# A minibinder against an arsenate reductase, one trial at a time

The binder covers a mixed surface of loops and helices on an arsenate reductase from a Methylococcaceae bacterium. Lysines and arginines lie among small polar residues, with a methionine offering a nonpolar contact. The binder, an acidic chain of 76 residues, faces this surface mostly with its third helix.

Target sequence: MMITIYGLTNCDTVKKARLWFDERQLEYKFHDIRSGGLTLETLKQFSARLDDWQILLNRKGMTWRKLSPEQQKCCTKIETALPLIAQNRTLMKRPVIDNGVVLLVGFDTRMYEKHLL

Starting binder: DLETAFLTIEYLYEVAKNYPNKRERALEFIKDFEELFRKYANGLLSEKELEADFDDMEDAFDDFMDEVDDEDDDDD

The two are predicted to dock like this:
Amino acid sequence: MMITIYGLTNCDTVKKARLWFDERQLEYKFHDIRSGGLTLETLKQFSARLDDWQILLNRKGMTWRKLSPEQQKCCTKIETALPLIAQNRTLMKRPVIDNGVVLLVGFDTRMYEKHLL
Amino acid sequence: DLETAFLTIEYLYEVAKNYPNKRERALEFIKDFEELFRKYANGLLSEKELEADFDDMEDAFDDFMDEVDDEDDDDD
Repeated sequence: MMITIYGLTNCDTVKKARLWFDERQLEYKFHDIRSGGLTLETLKQFSARLDDWQILLNRKGMTWRKLSPEQQKCCTKIETALPLIAQNRTLMKRPVIDNGVVLLVGFDTRMYEKHLL
Repeated sequence: DLETAFLTIEYLYEVAKNYPNKRERALEFIKDFEELFRKYANGLLSEKELEADFDDMEDAFDDFMDEVDDEDDDDD
């Protein structure tokens, strides 16, 4: 089973997730989402595998706060939200962990233990 | 984007004041943002370099903020 971790190396949550894997000697591929690493097609596949695609969306950071009211309203519908996230990658929560069966969003060791071990 | 940087730094000071377990990390962010803009003001960075480095710091900042607010997300 190949596990892929999507994220940015400078994010604390991603560093913590990679450490969690390294401490348990779990193999993974790291997918850097910088510079075209997060495409609209990838976001569509993520959203299709989640019960609630909105869990991908980080509304607490400065990138969200800088969006216009119209742009924020676009995030109520998936068809307009995903292109916006693709253009503003920091709107996506990190890390995203794909084990080929489930997709896990954020750093949550309880979910990691449940699904990845 | 100087206005965004000032707002970001102001919020980081509030985090450092109100969340002792996040204080050291918040102060590190403040130091890094100030150094970035100091380099730009001194002519050590092009505008494209400033934008790239600011984007990287904003990536890390937004990730940090998502964790801070999750710990204290309700006033109920």

All structures and binding effects here are computed, not measured. Each trial makes substitutions in the working design, the highest-ranked binder so far, and is compared with it.

## The middle and end of helix 3

Trial 1. The binder's Glu58 forms a salt bridge with target Lys66, and Asp70 has no steady partner. Its Asp62 hydrogen-bonds to the backbone of target Met62 and Thr63 and to the Thr63 and Thr90 side chains. What does E58T/D62N/D70K do?

Prediction: The variant ranks far lower and has no reliable placement on the target. Losing the Asp62 carboxylate may matter, since backbone NH groups suit a charged acceptor, but the substitutions cannot be judged separately.

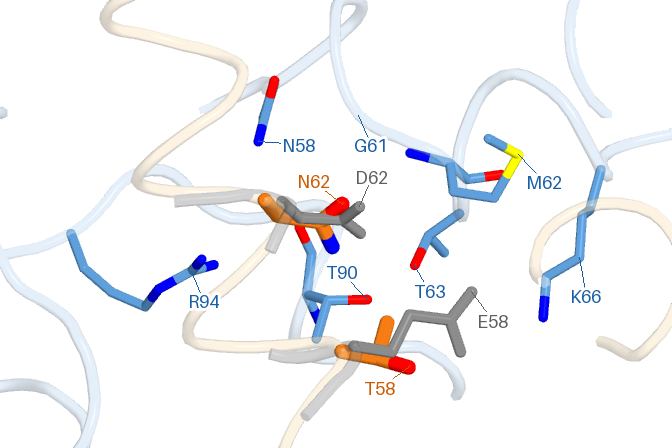
D62N and E58T are overlaid on the earlier pose near target Met62, Thr63, Lys66 and Thr90, with old side chains gray, new ones orange and target residues blue. Dashes in these pictures mark polar contacts in a single prediction; the description keeps to bonds found in a majority of the models.

Trial 2. Beside the hydrogen-bonded Asp62, the binder's Asp66 rests against target Asn58 and Lys93. How does D62Q/D66P fare?

Prediction: The pair is predicted to destabilize the complex greatly, leaving its arrangement uncertain. Glutamine is longer than aspartate and neutral, while proline can break a helix, so either could be responsible.

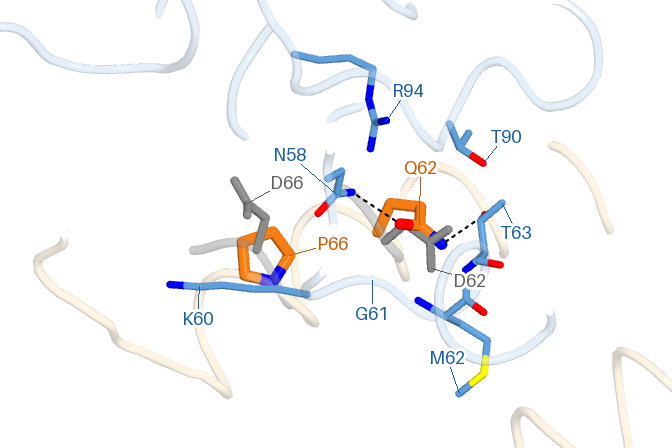
D62Q and D66P are shown with target Asn58, Lys60, Met62, Thr63 and Arg94.

Trial 3. The binder's Tyr11 just grazes target Arg65, while Asp62 sits against target Gly61 and Thr90. What follows from Y11F/D62E?

Prediction: Binding is expected to be far worse, and no trustworthy pose emerges. Glutamate keeps the charge but reaches farther, which suggests that length matters here, though the lost tyrosine hydroxyl may contribute.

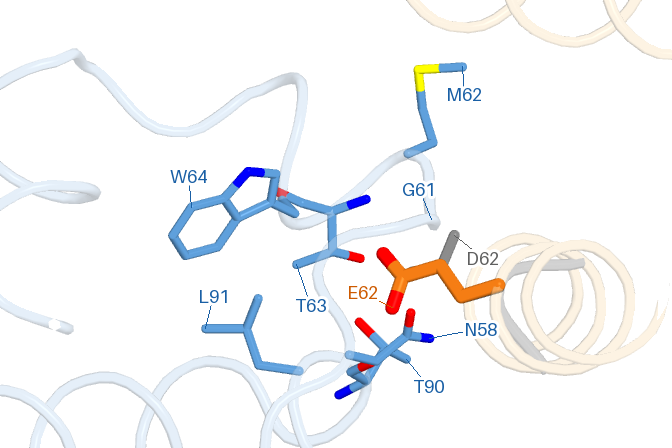
D62E is overlaid on the earlier pose among target Asn58, Gly61, Met62, Thr63 and Thr90.

Trial 4. The binder's Glu67 lies against target Thr13 and forms a salt bridge with target Lys16. What is the effect of E67T?

Prediction: This variant ranks higher and becomes the working design. Thr67 only brushes Thr13 and the salt bridge is gone, while binder Glu58 gains contact with target Met62. Perhaps the helix seats a little differently, but the contacts do not fully explain the gain.

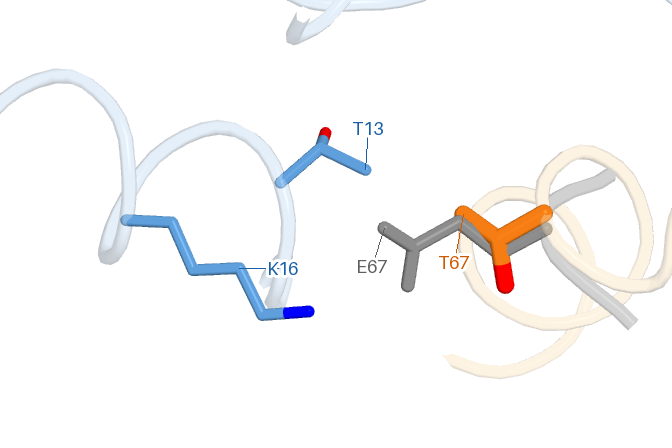
E67T is shown beside target Thr13 and Lys16.

Trial 5. The binder's Asp66 touches target Asn58 and Lys93. How does D66L compare?

Prediction: The variant is predicted to bind worse and is set aside. Leucine touches the same residues, but binder Asp63 loses a salt bridge to target Arg94 that it makes in the working design. A nonpolar side chain probably suits these polar surroundings poorly.

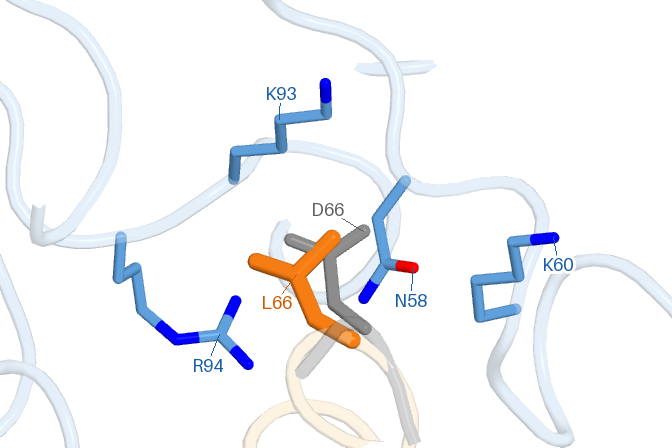
D66L is shown with target Asn58, Lys60, Lys93 and Arg94.

## The face toward target Met62

Trial 6. Thr8, in the binder's first helix, makes only faint contact with target Met62. What happens with T8L?

Prediction: The ranking is essentially unchanged, so Thr8 stays. Leucine does settle against Met62, and binder Tyr11 gains a hydrogen bond to target Arg65. Added contacts evidently do not guarantee a higher rank.

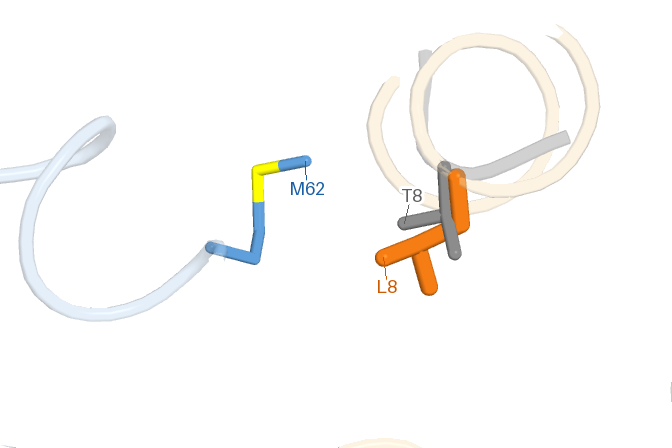
T8L is shown next to target Met62.

Trial 7. The binder's Thr4 leans on target Lys66, and its Phe61 on target Met62. What does T4F/F61Y bring?

Prediction: The pair is predicted to stabilize the complex, and both join E67T in the working design. Phe4 covers Met62 as well as Lys66, and Tyr61 stays on Met62, although binder Asp56 loses a salt bridge to target Arg34. Aromatic rings plausibly fit well against methionine and the hydrocarbon stem of lysine, but neither substitution can take the credit alone.

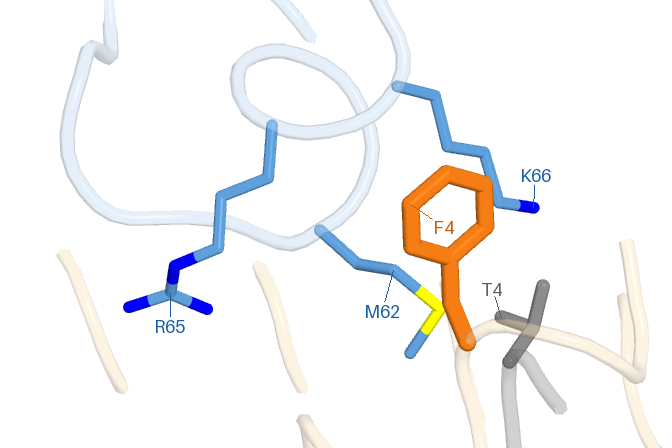
T4F is shown with target Met62, Arg65 and Lys66.

## The acidic stripe of helix 3

Trial 8. The binder's Asp66 now makes a backbone hydrogen bond with target Lys60, besides touching target Asn58 and Lys93. What does D66L do in this setting?

Prediction: It ranks lower, and Asp66 is retained. Leucine keeps the Asn58 and Lys93 contacts, but the Lys60 bond disappears, as does the bridge from binder Asp63 to target Arg94. The repeat suggests that leucine here unsettles neighboring polar interactions.

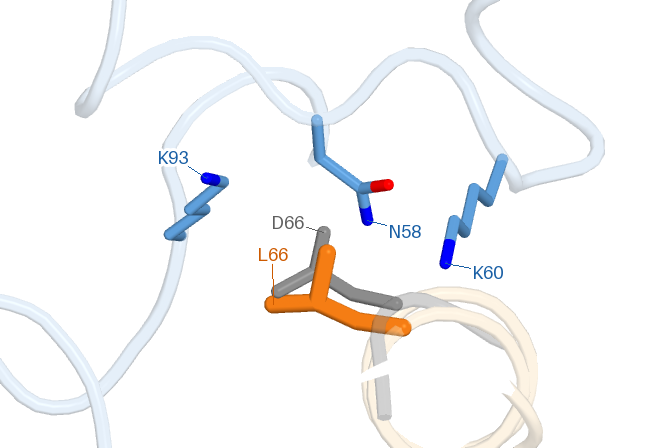
D66L is shown among target Asn58, Lys60 and Lys93.

Trial 9. The binder's Phe54 skims target Lys66. Its Asp63 lies against target Cys11, hydrogen-bonds to the backbone of target Asp12 and Thr13 and to the Thr13 side chain, and pairs with target Arg94. How does F54L/D63E turn out?

Prediction: The variant falls far below the working design, with no dependable binding position. Asp63 appears to cap the start of a target helix, an arrangement that an extra methylene could spoil. F54L might also disturb the binder's own packing.

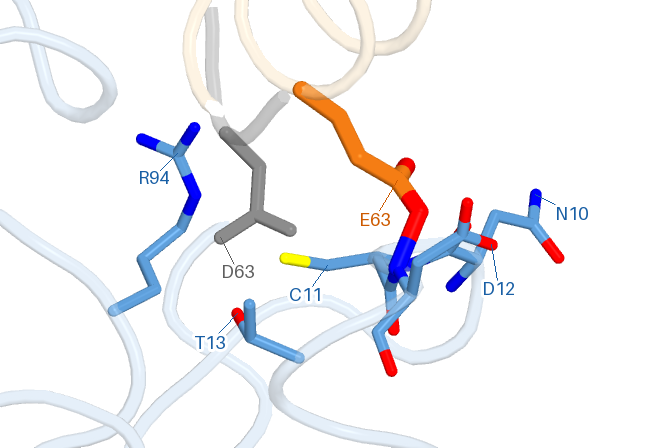
D63E is shown with target Asn10, Cys11, Asp12, Thr13 and Arg94.

Trial 10. The binder's Asp62 still hydrogen-bonds with target Asn58, Met62, Thr63 and Thr90. What comes of D62G alone?

Prediction: Binding is predicted to be far worse, and the binder cannot be placed with confidence. This time the loss belongs to position 62. Glycine removes the carboxylate and also loosens helices. Since every variant with asparagine, glutamine or glutamate here also ranks far lower, the site probably needs both aspartate's charge and its short reach.

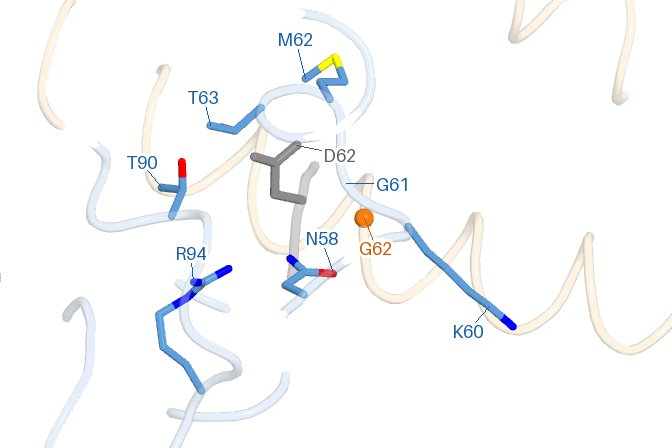
D62G is shown amid target Asn58, Gly61, Met62, Thr63 and Thr90.

Trial 11. The binder's Glu58 touches target Met62 and pairs with target Lys66, which binder Phe54 lightly brushes. Where does F54W/E58Q rank?

Prediction: It comes out about level and is not carried forward. Tryptophan remains a marginal contact, and glutamine keeps Met62 while giving up the salt bridge. That bridge seems dispensable, unless tryptophan offsets its loss.

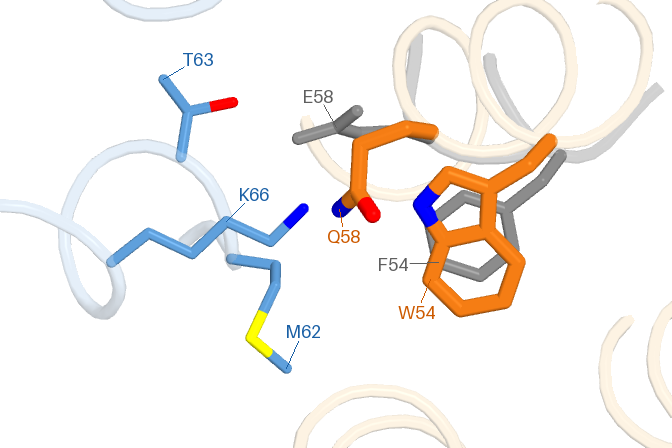
E58Q and F54W are shown near target Met62, Thr63 and Lys66.

## Around target Asn10 and Asp12

Trial 12. The binder's Asp1 has no lasting target contact, and its Ala60 sits against target Asn10. What results from D1L/A60R?

Prediction: The pair is predicted to destabilize the complex and is dropped. Leu1 finds no partner and Arg60 stays on Asn10, while binder Phe33 reaches target Met62 and binder Asp56 gains a hydrogen bond to Asn10. These contacts do not explain the decline, though a bulky positive residue may be unwelcome near this basic surface.

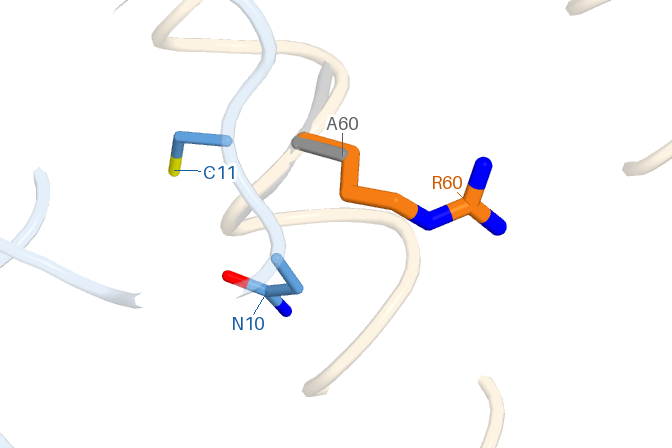
A60R is shown beside target Asn10 and Cys11.

Trial 13. The binder's Arg25 forms a salt bridge with target Asp12, Phe54 grazes target Lys66, and Asp62 bonds to target Met62 and Thr63. What does R25Y/F54L/D62E do?

Prediction: The ranking drops steeply, and no convincing pose remains. Each substitution is a suspect: D62E and F54L have both appeared in other far lower variants, and tyrosine cannot supply arginine's charge.

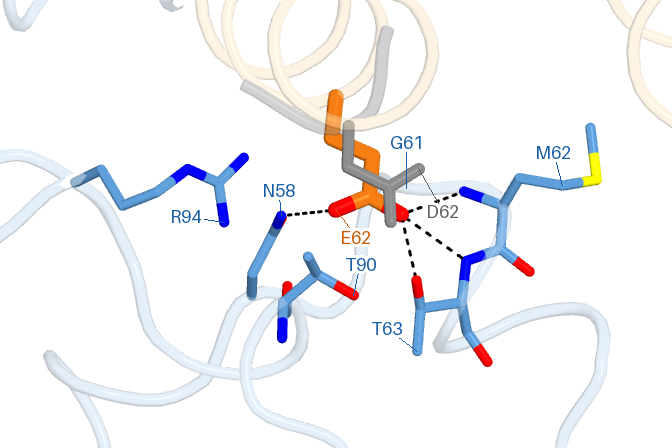
D62E is shown with target Asn58, Met62, Thr63, Thr90 and Arg94.

Trial 14. The binder's Asp56 makes a backbone hydrogen bond with target Asn10, while its Asp1 and Phe29 make no regular contact. How does D1S/F29H/D56Y compare?

Prediction: The variant is predicted to bind better, and all three substitutions enter the working design. Tyr56 keeps the backbone bond and also lies against Asn10. Ser1 brushes target Lys66, His29 has no steady partner, and binder Asp63 gains packing against target Arg94. A ring covering Asn10 is a plausible source of the gain, but it is not tested alone.

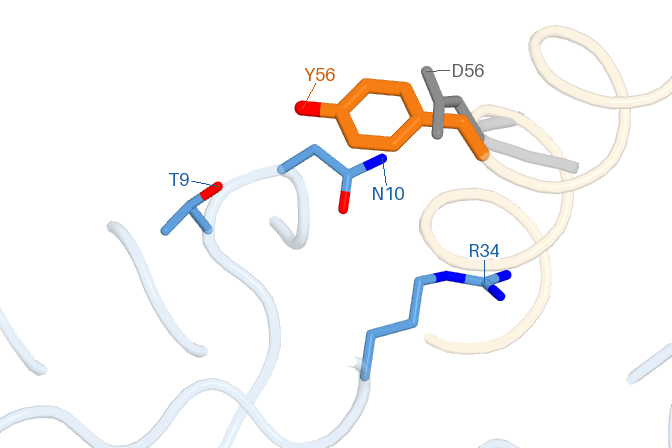
D56Y is shown with target Thr9, Asn10 and Arg34.

## The margins of the interface

Trial 15. The binder's Asp55 has no consistent contact with the target. What is the effect of D55N?

Prediction: There is no appreciable shift in rank, so Asp55 stays. Asparagine only grazes target Arg34, suggesting that charge at this peripheral position matters little.

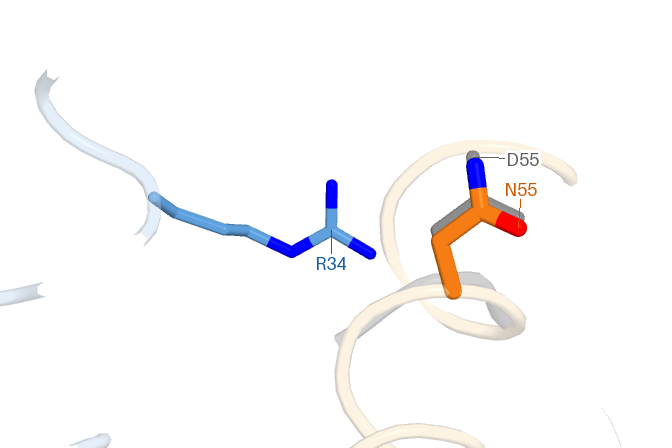
D55N is shown near target Arg34.

Trial 16. The binder's Asp69 lightly touches target Lys60, while its Ile30 and Asp55 lack steady target partners. What happens with I30A/D55N/D69A?

Prediction: This combination ranks lower and is discarded. Ala30 and Ala69 have no stable contact, Asn55 skims target Lys66, and binder Asp70 picks up a salt bridge to Lys60. Because D55N alone is neutral, the alanines are likelier causes, perhaps through poorer packing within the binder or lost charge near Lys60.

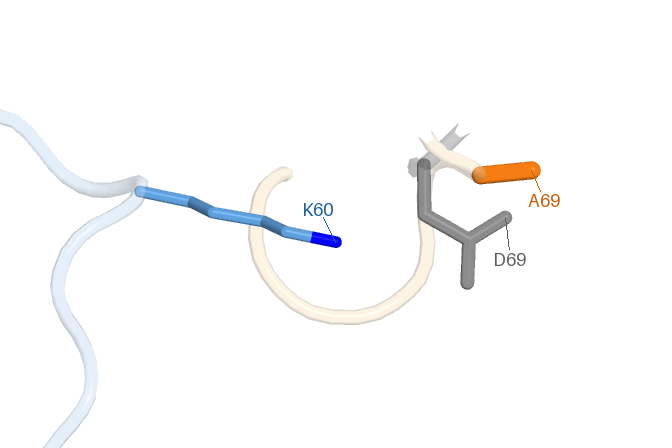
D69A is shown beside target Lys60.

Trial 17. The binder's Arg25 pairs with target Asp12, and Val68, just past helix 3, has no settled contact. How does R25K/V68D fare?

Prediction: The substitutions are predicted to destabilize the complex severely, leaving the binder's position unresolved. Lysine keeps the charge but lacks arginine's reach and forked hydrogen-bonding tip. Alternatively, aspartate at 68 may disrupt the binder's own packing.

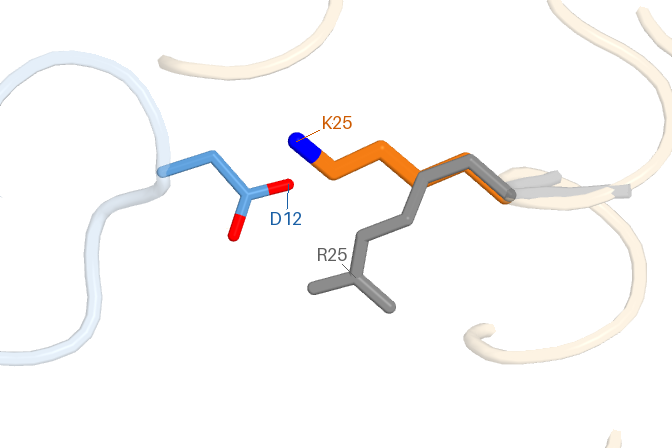
R25K is overlaid on the earlier pose next to target Asp12.

Trial 18. Glu28, in the binder's second helix, makes no sustained contact with the target. What follows from E28R?

Prediction: Binding is expected to be worse, so Glu28 remains. Arginine finds no partner either, yet binder Leu7 loses its packing with target Met62, and binder Asp63 its packing with target Arg94. The effect seems indirect, perhaps through the binder's shape or a weaker attraction to the basic surface.

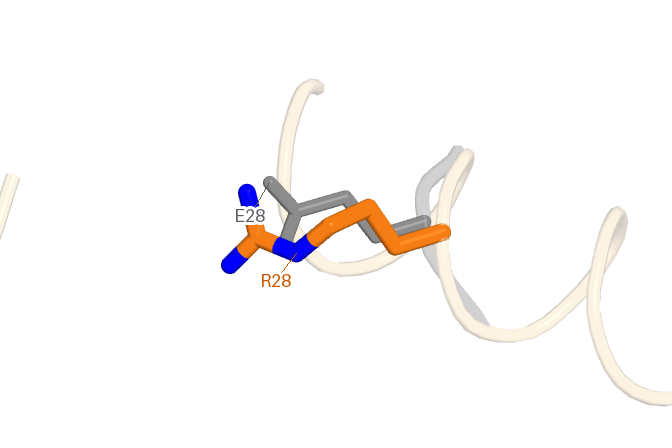
E28R is shown with no target residue close enough to be drawn.

Trial 19. The binder's Asp66 lies against target Asn58 and Lys93. What does D66Q do?

Prediction: The variant ranks about the same, and Asp66 is kept. Glutamine gives up Asn58, stays on Lys93 and hydrogen-bonds to the backbone of target Arg94. Set beside the leucine trials, this suggests that position 66 needs polarity more than charge.

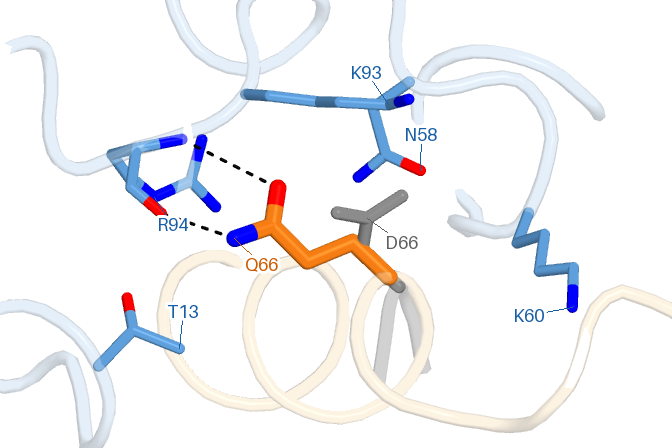
D66Q is shown with target Thr13, Asn58, Lys60, Lys93 and Arg94.

## What this surface asks of a binder

The best design overall comes from trial 14 and carries D1S/T4F/F29H/D56Y/F61Y/E67T. It ranks far higher than the starting binder, and its interface is predicted with confidence.

Final binder: SLEFAFLTIEYLYEVAKNYPNKRERALEHIKDFEELFRKYANGLLSEKELEADFDYMEDAYDDFMDTVDDEDDDDD

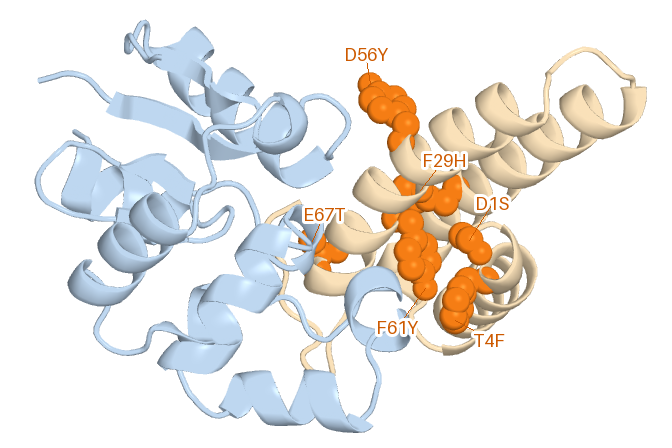
The whole final complex is shown with the target pale blue, the binder pale orange and the side chains that differ from the start as orange spheres.

The predictions favor short acidic side chains at binder positions 62 and 63, where aspartates meet the target backbone at Met62–Thr63 and Asp12–Thr13. The case is strongest for Asp62, whose replacement is tested alone. Binder Asp59, never varied, adds contacts with target Arg34 and Arg94. Binder Arg25 opposite target Asp12 looks worth keeping, though it is only changed alongside other residues.

Around this polar center, the favored design places aromatic rings: Phe4 and Tyr61 against target Met62, and Tyr56 against target Asn10, each introduced in combination with other changes. Position 66 suits a polar residue, aspartate or glutamine, and position 67 ranks higher with threonine than with a salt-bridging glutamate.

The predictions argue against lengthening or removing the central aspartates, putting leucine at 66 or arginine at 28, and, less certainly, putting arginine at 60. They favor carboxylates fitted closely to the target backbone over simply adding contacts at the rim.